# Lecture Notes: Reading a Two-Helix Minibinder Against a YopX Domain-Containing Protein

The target was a YopX protein domain-containing protein from Bacillaceae, and the sequence shown may be only one domain of it. The binder was a 70-residue minibinder. Everything below, structures and outcomes alike, was computed by prediction and scored at the binding interface; nothing was measured.

Target: MNTNNSNNNSCVKEELIPWQPTKSLKGNNTYDFNMIEMERHNDYLKISFEDHYGNIVDVFYRDLNNLCPLEYCVWAFRYSTELGSIHLNNRDIKGVNVDQDSVCFYKAKNSVYVSEFDENPIANKVVFPEVEHHLFITGDEIFEVIANYEPEFVERKK

Starting design: SNLDFGLSDYEDDEFVIAAPAGLAAIYRKAARKKGLDLDDPDDYAILQNMLADLVANVKKSVDEHLAKKQ

Predicted structure:
Amino acid sequence: MNTNNSNNNSCVKEELIPWQPTKSLKGNNTYDFNMIEMERHNDYLKISFEDHYGNIVDVFYRDLNNLCPLEYCVWAFRYSTELGSIHLNNRDIKGVNVDQDSVCFYKAKNSVYVSEFDENPIANKVVFPEVEHHLFITGDEIFEVIANYEPEFVERKK
Amino acid sequence: SNLDFGLSDYEDDEFVIAAPAGLAAIYRKAARKKGLDLDDPDDYAILQNMLADLVANVKKSVDEHLAKKQ
Repeated sequence: MNTNNSNNNSCVKEELIPWQPTKSLKGNNTYDFNMIEMERHNDYLKISFEDHYGNIVDVFYRDLNNLCPLEYCVWAFRYSTELGSIHLNNRDIKGVNVDQDSVCFYKAKNSVYVSEFDENPIANKVVFPEVEHHLFITGDEIFEVIANYEPEFVERKK
Repeated sequence: SNLDFGLSDYEDDEFVIAAPAGLAAIYRKAARKKGLDLDDPDDYAILQNMLADLVANVKKSVDEHLAKKQ
């Protein structure tokens, strides 16, 4: 048994950390935002979100710098509805203030989803220590991406 | 197409066995994306330079995996 020295032994838990790469979306909580489209193409993954005021953010994973050597631009992604994701509600949210009106994007610290790749001899955090788990949470929907680079955020109006 | 990454193939460990196959797939994708021919020695050398850090990191990952197994 490794007590994992991980030094952070019994406190090593998955936490959702607020991530605010853009300030154009306006709302009081996650229910003020909607995911309006998702497009998967060989050259990019695009996810778009809107608020109630006509502001839209397009999130693009376009690997323009060839940082991901896998078949396409991200390692994995998944979509779930709020009810379809109840089994994931045990993620530790101690550092997250869900009442903050600018917070609907998160990065997971100590991500369980990333740890599933520990058995992948290519796509793992030793090979790519910068790998991250990005979460885009709206009132009814959760979109999650595993990627070894940050997406581009494109702000626009309806 | 006989890519050699200097990885051990003496282990019955699926992680260790799959690493060179995964690297070969990455080489084929990179070759196709750049319009390079893996059977051309000059093109192969270009790919080796492009992917050298990746190969090194995969070797590190394999070494760490094997160290955990004792």

The starting design set two helices against two loop regions of the target: one around N66 to E71, the other from E119 to F128. On the binder's helix 1, F15 lay against target residues E119, N120 and P121. L23 met I122, and I26 sat between P69 and I122. K29 hydrogen-bonded to the backbone of L70 and E71, while K33 hydrogen-bonded to N66.

On helix 2, L54 rested on P69 and F128, and V58 on I122 and V127. N57 hydrogen-bonded to the backbone of V127. S61 hydrogen-bonded to N124 and touched V126, with K60 and E64 also lying along V126. The surface was therefore mixed: greasy patches beside polar groups that needed partners.

Each mutant below was built on the best design so far and compared with it. Before reading each outcome, try to guess it from the substitutions and the old contacts.

## 1. L23M + I26D

Both substitutions were on helix 1. L23 packed against the target's I122, and I26 against P69 and I122. Methionine kept position 23 nonpolar, while aspartate put a negative charge at position 26.

L23M + I26D: probably a worse binder. The model no longer placed the mutant confidently, so no new contacts could be read. A likely reason is that a charged side chain suited the nonpolar surface of P69 and I122 poorly. The starting design remained the reference.

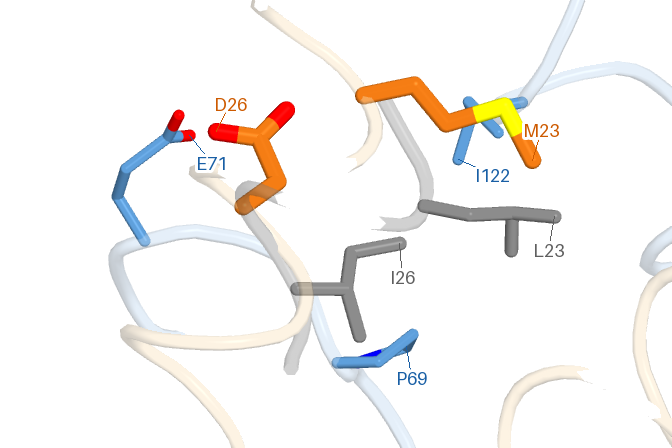
Close-up of L23M and I26D laid onto the earlier design's pose, with the old side chains gray, the new ones orange, and target residues P69, E71 and I122 blue. Throughout, dashed lines are the polar contacts of just the one model drawn; the description keeps to bonds found in a majority of the models.

## 2. F15Y + S61L

F15, on helix 1, covered E119, N120 and P121 of the target. S61, on helix 2, hydrogen-bonded to N124 and touched V126. Tyrosine added a hydroxyl to the ring at 15; leucine replaced a small polar side chain with a larger, greasy one.

F15Y + S61L in the binder: likely a poorer binder than the best design so far. The placement was uncertain again. Leucine cannot hydrogen-bond to N124 through its side chain, which may have contributed, though the pair was not separated. Neither substitution was kept.

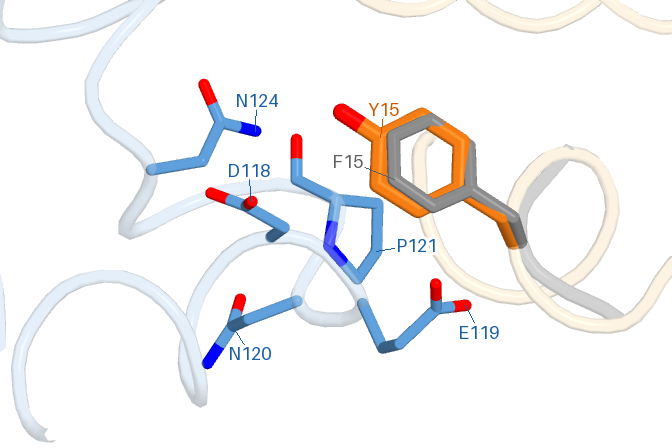
Close-up of F15Y laid onto the earlier design's pose, with target residues D118, E119, N120, P121 and N124.

## 3. F15M + I26A + K29R + V58K

Three of these substitutions were on helix 1: F15 touched E119, N120 and P121; I26 touched P69 and I122; K29 hydrogen-bonded to the backbone of L70 and E71. The fourth, on helix 2, replaced V58, which lay against I122 and V127.

Predicted affinity for the F15M + I26A + K29R + V58K mutant went down. Its pose could not be trusted in detail. One plausible contributor was V58K, which set a positive charge against two nonpolar target residues, but four changes at once leave the blame shared. The starting design stayed in place.

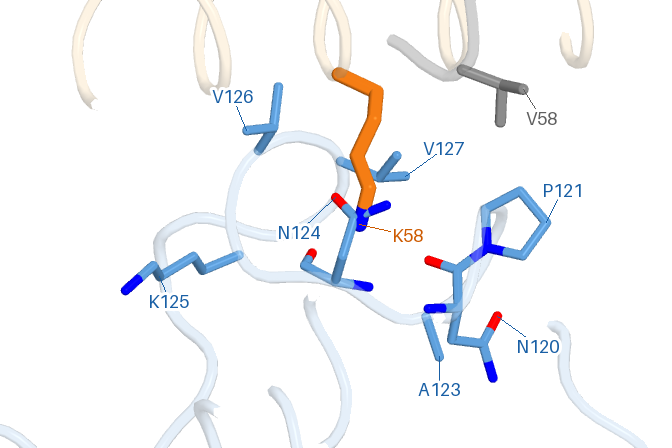
Close-up of V58K laid onto the earlier design's pose, with target residues N120, P121, A123, N124, K125, V126 and V127.

## 4. L3F + P20F + L54M

L3, in the binder's leading loop, and P20, on helix 1, had no steady contact with the target. L54, on helix 2, rested on P69 and F128. Methionine is also nonpolar, but more flexible than leucine.

Binding after L3F + P20F + L54M was stronger, by prediction. M54 kept both P69 and F128, F15 lost its contact with E119, and the two new phenylalanines still made no steady target contact. The contacts therefore do not explain the gain. All three substitutions were carried forward.

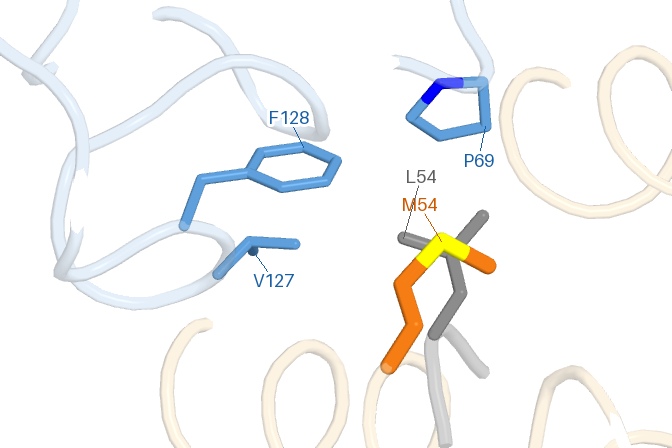
Close-up of L54M, with target residues P69, V127 and F128.

## 5. A19Q + K60R + S61A

A19, on helix 1, sat against P121. On helix 2, K60 lay along V126, and S61 held its hydrogen bond to N124 while touching V126. Arginine kept the positive charge at 60, whereas alanine removed the hydroxyl at 61.

Relative to the best design so far, A19Q + K60R + S61A greatly weakened the modelled association with the target. No dependable contacts emerged. The loss of the serine hydroxyl that had bonded to N124 is a reasonable suspect, but the longer, polar glutamine beside P121 was not tested apart from it. The best design was unchanged.

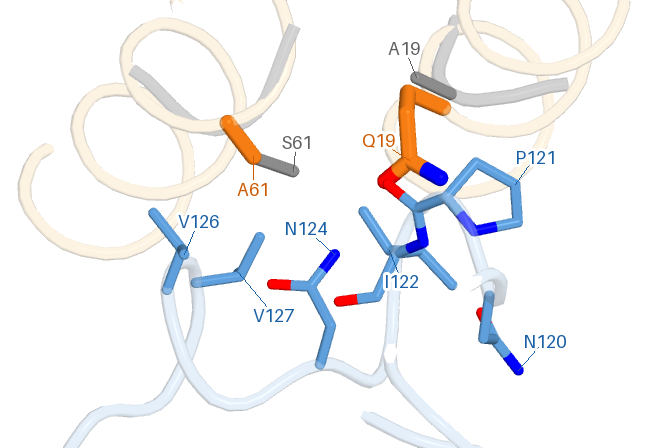
Close-up of A19Q and S61A laid onto the earlier design's pose, with target residues N120, P121, I122, N124, V126 and V127.

## 6. A18F + K33I + N57I + E64M

On helix 1, A18 packed against P121 and K33 made slight contact with N66. On helix 2, N57 hydrogen-bonded to the backbone of V127, and E64 lay on V126. All four replacements were nonpolar.

It is the A18F + K33I + N57I + E64M mutant whose binding was assessed here, and that predicted binding was far weaker than that of the best design so far. The model lost its confident placement. Isoleucine has no side-chain group able to replace asparagine's hydrogen bond to V127, a likely part of the cost. None of the four was retained.

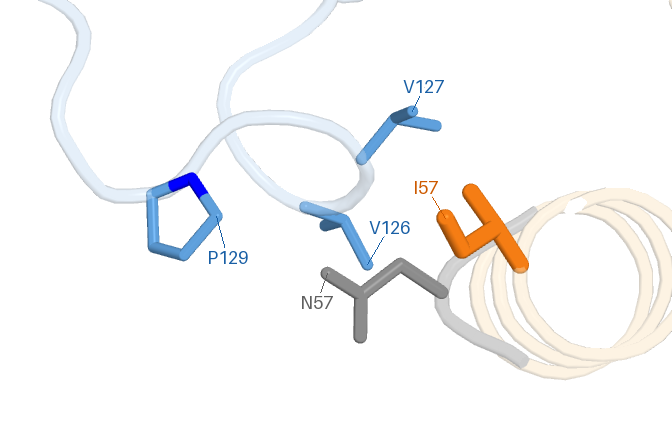
Close-up of N57I laid onto the earlier design's pose, with target residues V126, V127 and P129.

## 7. A18M + G22S + S61Y + E64D

A18 sat on P121, and G22, also on helix 1, lightly touched I122. On helix 2, S61 hydrogen-bonded to N124 and touched V126, which E64 also contacted. Aspartate preserved the charge at 64 on a shorter side chain.

A18M + G22S + S61Y + E64D: probably a much worse binder. The interface was not confidently resolved. Tyrosine still carries a hydroxyl but is far larger than serine, so crowding near N124 and V126 may have mattered. The best design stood.

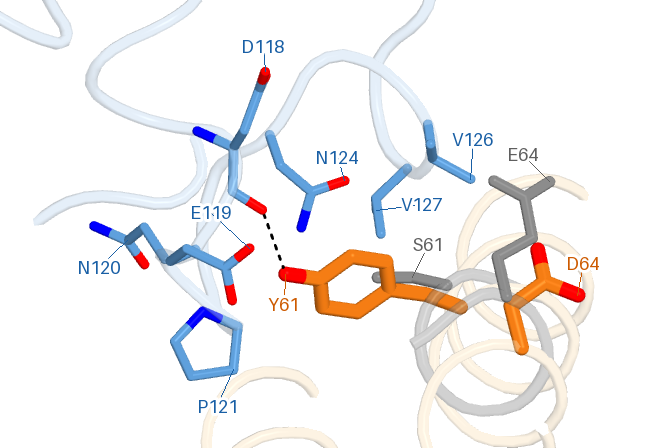
Close-up of S61Y and E64D, with target residues D118, E119, N120, P121, N124, V126 and V127.

## 8. A19L + L23Y

Both substitutions were on helix 1, where A19 met P121 and L23 met I122. Each installed a bulkier side chain, and tyrosine also brought a polar hydroxyl.

A19L + L23Y in the binder: likely a far poorer binder than the best design so far. No reliable pose was available to show what the new side chains touched. Extra bulk at a close contact is the simplest inference, though the two positions cannot be told apart. Both substitutions were dropped.

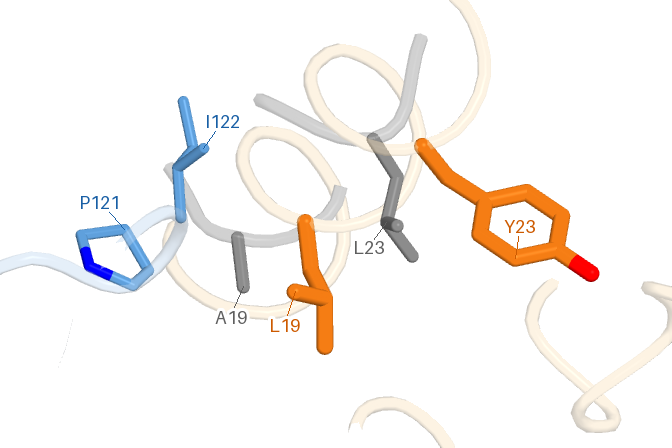
Close-up of A19L and L23Y, with target residues P121 and I122.

## 9. A18G + L23M

A18 again started against P121, and L23 against I122. Glycine removed the side chain at 18 down to a hydrogen, while methionine exchanged one nonpolar side chain for another.

Predicted affinity for the A18G + L23M mutant went up. Yet G18 now only grazed P121, and M23 only grazed I122, while K33 gained a closer contact with N66. The thinner contacts at the altered positions do not account for the improvement. Both substitutions joined the best design.

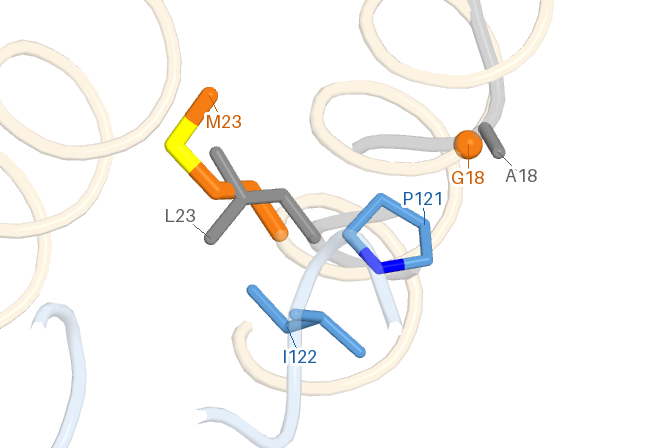
Close-up of A18G and L23M, with target residues P121 and I122.

## 10. D9K + L51F

D9, in the binder's leading loop, and L51, on helix 2, both lacked steady target contact. The first substitution reversed a charge; the second introduced an aromatic ring.

Binding after D9K + L51F was stronger, as modelled. F51 reached P69, but only lightly, K9 still had no steady target contact, and K33 lost its closer contact with N66. The new nonpolar touch on P69 may have helped, but it is too slight to carry the explanation alone. Both substitutions were carried forward.

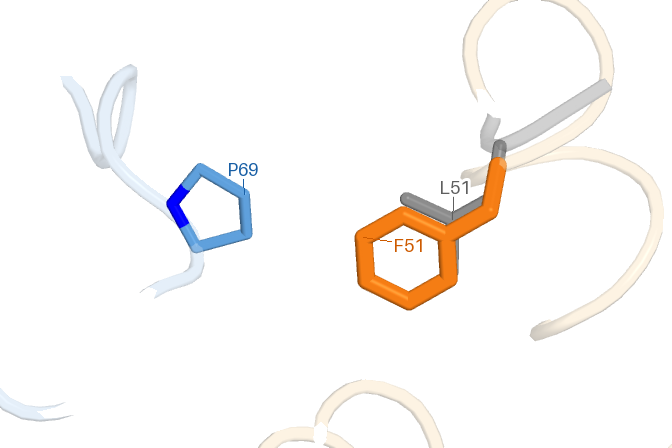
Close-up of L51F, with target residue P69.

## 11. N57G + K60D

Both positions were on helix 2. N57 hydrogen-bonded to the backbone of V127 and packed against that residue; K60 lay along V126. Glycine left no side chain at 57, and aspartate reversed the charge at 60.

Relative to the best design so far, N57G + K60D greatly weakened the predicted association with the target. The pose was too uncertain to interpret. Glycine could not supply the side-chain hydrogen bond to V127, a probable contributor, but K60D changed alongside it. The best design was kept.

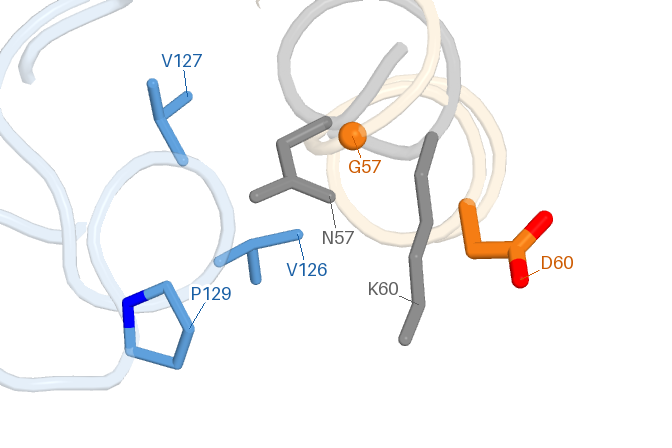
Close-up of N57G and K60D laid onto the earlier design's pose, with target residues V126, V127 and P129.

## 12. N57V + V58L

These neighbors on helix 2 both met V127, N57 through its hydrogen bond to the backbone as well as by packing, and V58 by packing alone. Valine made position 57 nonpolar; leucine made position 58 slightly larger.

It is the N57V + V58L mutant whose binding was assessed here, and that computed binding was far weaker than that of the best design so far. No firm contacts replaced the old ones. Valine's inability to hydrogen-bond through its side chain is a likely factor, with any effect of V58L unresolved. Neither was adopted.

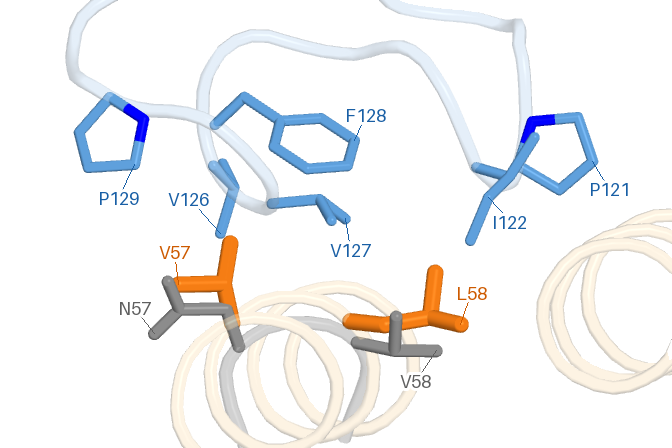
Close-up of N57V and V58L laid onto the earlier design's pose, with target residues P121, I122, V126, V127, F128 and P129.

## 13. F15L + G22E

F15 covered E119, N120 and P121, and G22 lightly touched I122, both from helix 1. Leucine remained nonpolar but lacked the aromatic ring; glutamate introduced length and negative charge.

F15L + G22E: probably a much worse binder. The predicted placement was not dependable. A charged, larger side chain beside nonpolar I122 may have been unfavorable, but the change at F15 prevents a clean assignment. The best design did not change.

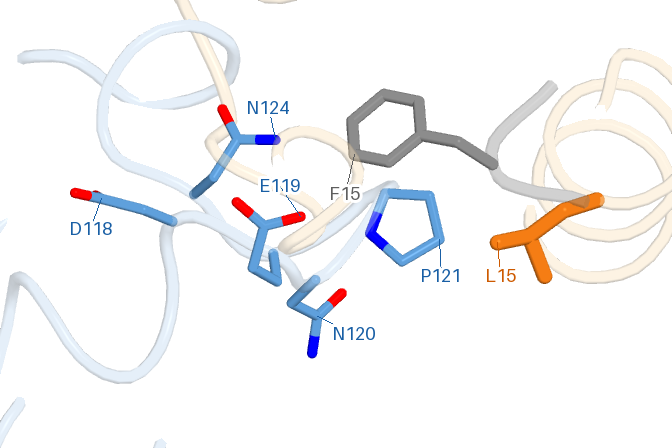
Close-up of F15L laid onto the earlier design's pose, with target residues D118, E119, N120, P121 and N124.

## 14. S8P + Y10D + M23L + M50E

S8 and Y10, in the leading loop, and M50, on helix 2, had no steady target contact. M23, on helix 1, just grazed I122; its substitution restored the leucine of the starting design.

S8P + Y10D + M23L + M50E in the binder: likely a better binder than the best design so far. L23 packed against I122, and M54 gained a closer contact with P69. In exchange, A19 lost its close contact with P121, and I26 its contact with I122. The fuller nonpolar contact at 23 may have helped, but the three other changes share any credit. All four were carried forward.

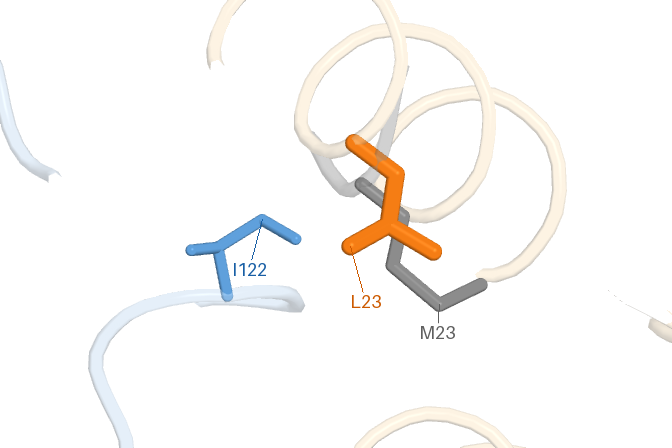
Close-up of M23L, with target residue I122.

## 15. A19R + K33Q + K60L

On helix 1, A19 now only brushed P121 and I122, and K33 only brushed N66. On helix 2, K60 lay on V126. Arginine added length and charge at 19, while the other two substitutions removed positive charges.

Predicted affinity for the A19R + K33Q + K60L mutant went down sharply. Its contacts could not be read with confidence. A long, charged side chain in place of a small alanine near P121 and I122 is a plausible problem, not an isolated one. The best design held.

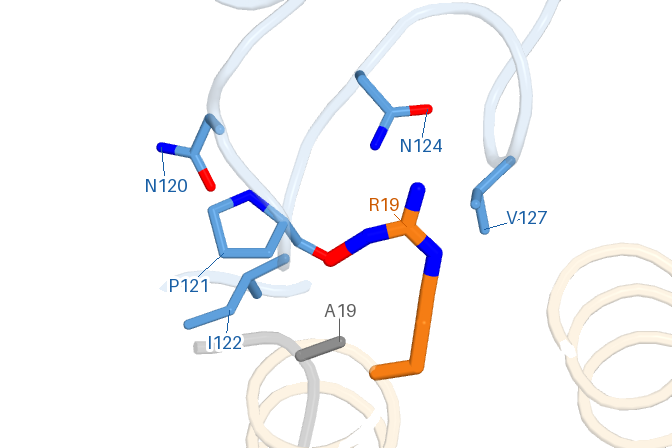
Close-up of A19R, with target residues N120, P121, I122, N124 and V127.

## 16. L23F + S61L

L23, on helix 1, packed against I122. S61, on helix 2, hydrogen-bonded to N124 and touched V126. Phenylalanine enlarged an already nonpolar side chain, and leucine removed serine's polarity.

Binding after L23F + S61L was far weaker, by prediction. The mutant had no trustworthy pose. The absent hydrogen bond from position 61 to N124 offers one likely reason, though L23F may also have contributed. Neither was kept.

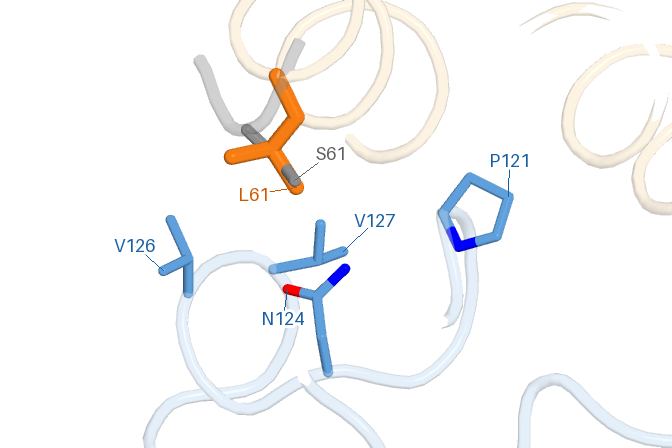
Close-up of S61L, with target residues P121, N124, V126 and V127.

## 17. F51R + M54L + K60E + E64V

All four positions were on helix 2. F51 lightly touched P69, M54 packed on P69 and F128, and K60 and E64 both lay on V126. M54L restored the starting residue, and K60E reversed a charge.

Relative to the best design so far, F51R + M54L + K60E + E64V weakened the modelled association with the target. Here the contacts could be read: L54 kept P69 and F128, and E60 kept V126, but R51 and V64 had no steady target contact. Valine is shorter than glutamate, which may explain the lost reach to V126. The best design was left as it stood.

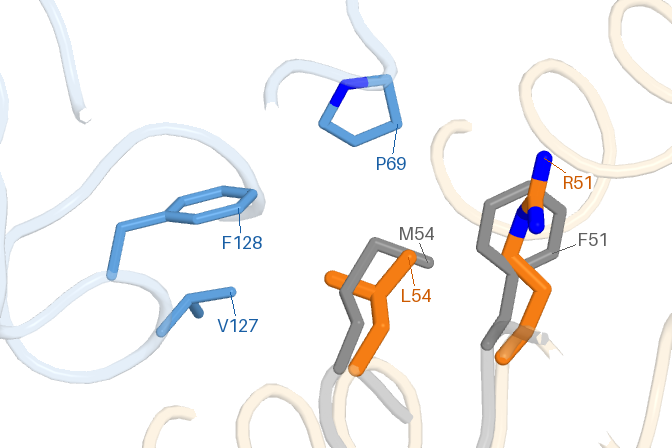
Close-up of F51R and M54L, with target residues P69, V127 and F128.

## The final design

The best design overall was the mutant from section 14, predicted to be far better than the starting design. It differed by L3F, S8P, D9K, Y10D, A18G, P20F, M50E, L51F and L54M; position 23 was leucine once more.

Final design: SNFDFGLPKDEDDEFVIGAFAGLAAIYRKAARKKGLDLDDPDDYAILQNEFADMVANVKKSVDEHLAKKQ

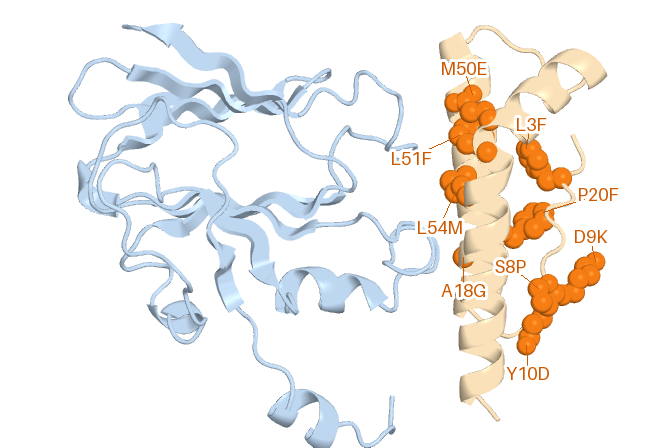
The whole final complex, with the target pale blue, the binder pale orange, and the side chains that differ from the starting design shown as orange spheres.

## What this target wants from a binder

Every mutant carried at least two substitutions, so these lessons are what the predictions favor, not proven effects of single residues.

On helix 1, the predictions favor phenylalanine at 15, against E119, N120 and P121; tyrosine, methionine and leucine all appeared in weaker mutants. Position 23 should be nonpolar and moderate in size: leucine and methionine both occurred in improved designs, while phenylalanine and tyrosine did not. Isoleucine is favored at 26, near P69, over aspartate or alanine. Lysine at 29 served the backbone of L70, and its only replacement, arginine, came in a weaker group. Small residues are the safer choice at 18, 19 and 22, near P121 and I122.

On helix 2, asparagine at 57 is the most consistent polar requirement: isoleucine, glycine and valine could not keep its side-chain hydrogen bond to the backbone of V127, and every mutant carrying them fell far behind. Serine at 61, small and hydrogen-bonded to N124, is similarly favored over leucine, alanine or tyrosine. Valine suits 58, and methionine or leucine can cover P69 and F128 from 54. Lysine at 60 and glutamate at 64 are worth keeping along V126, though the evidence there is less separable.

Avoid placing charge against the nonpolar patches, adding bulk where small residues sit close, or trading a hydrogen-bonding side chain for a greasy one. Finally, leave room to explore positions away from the interface: several improved designs changed residues without steady target contact, for reasons the contacts do not reveal.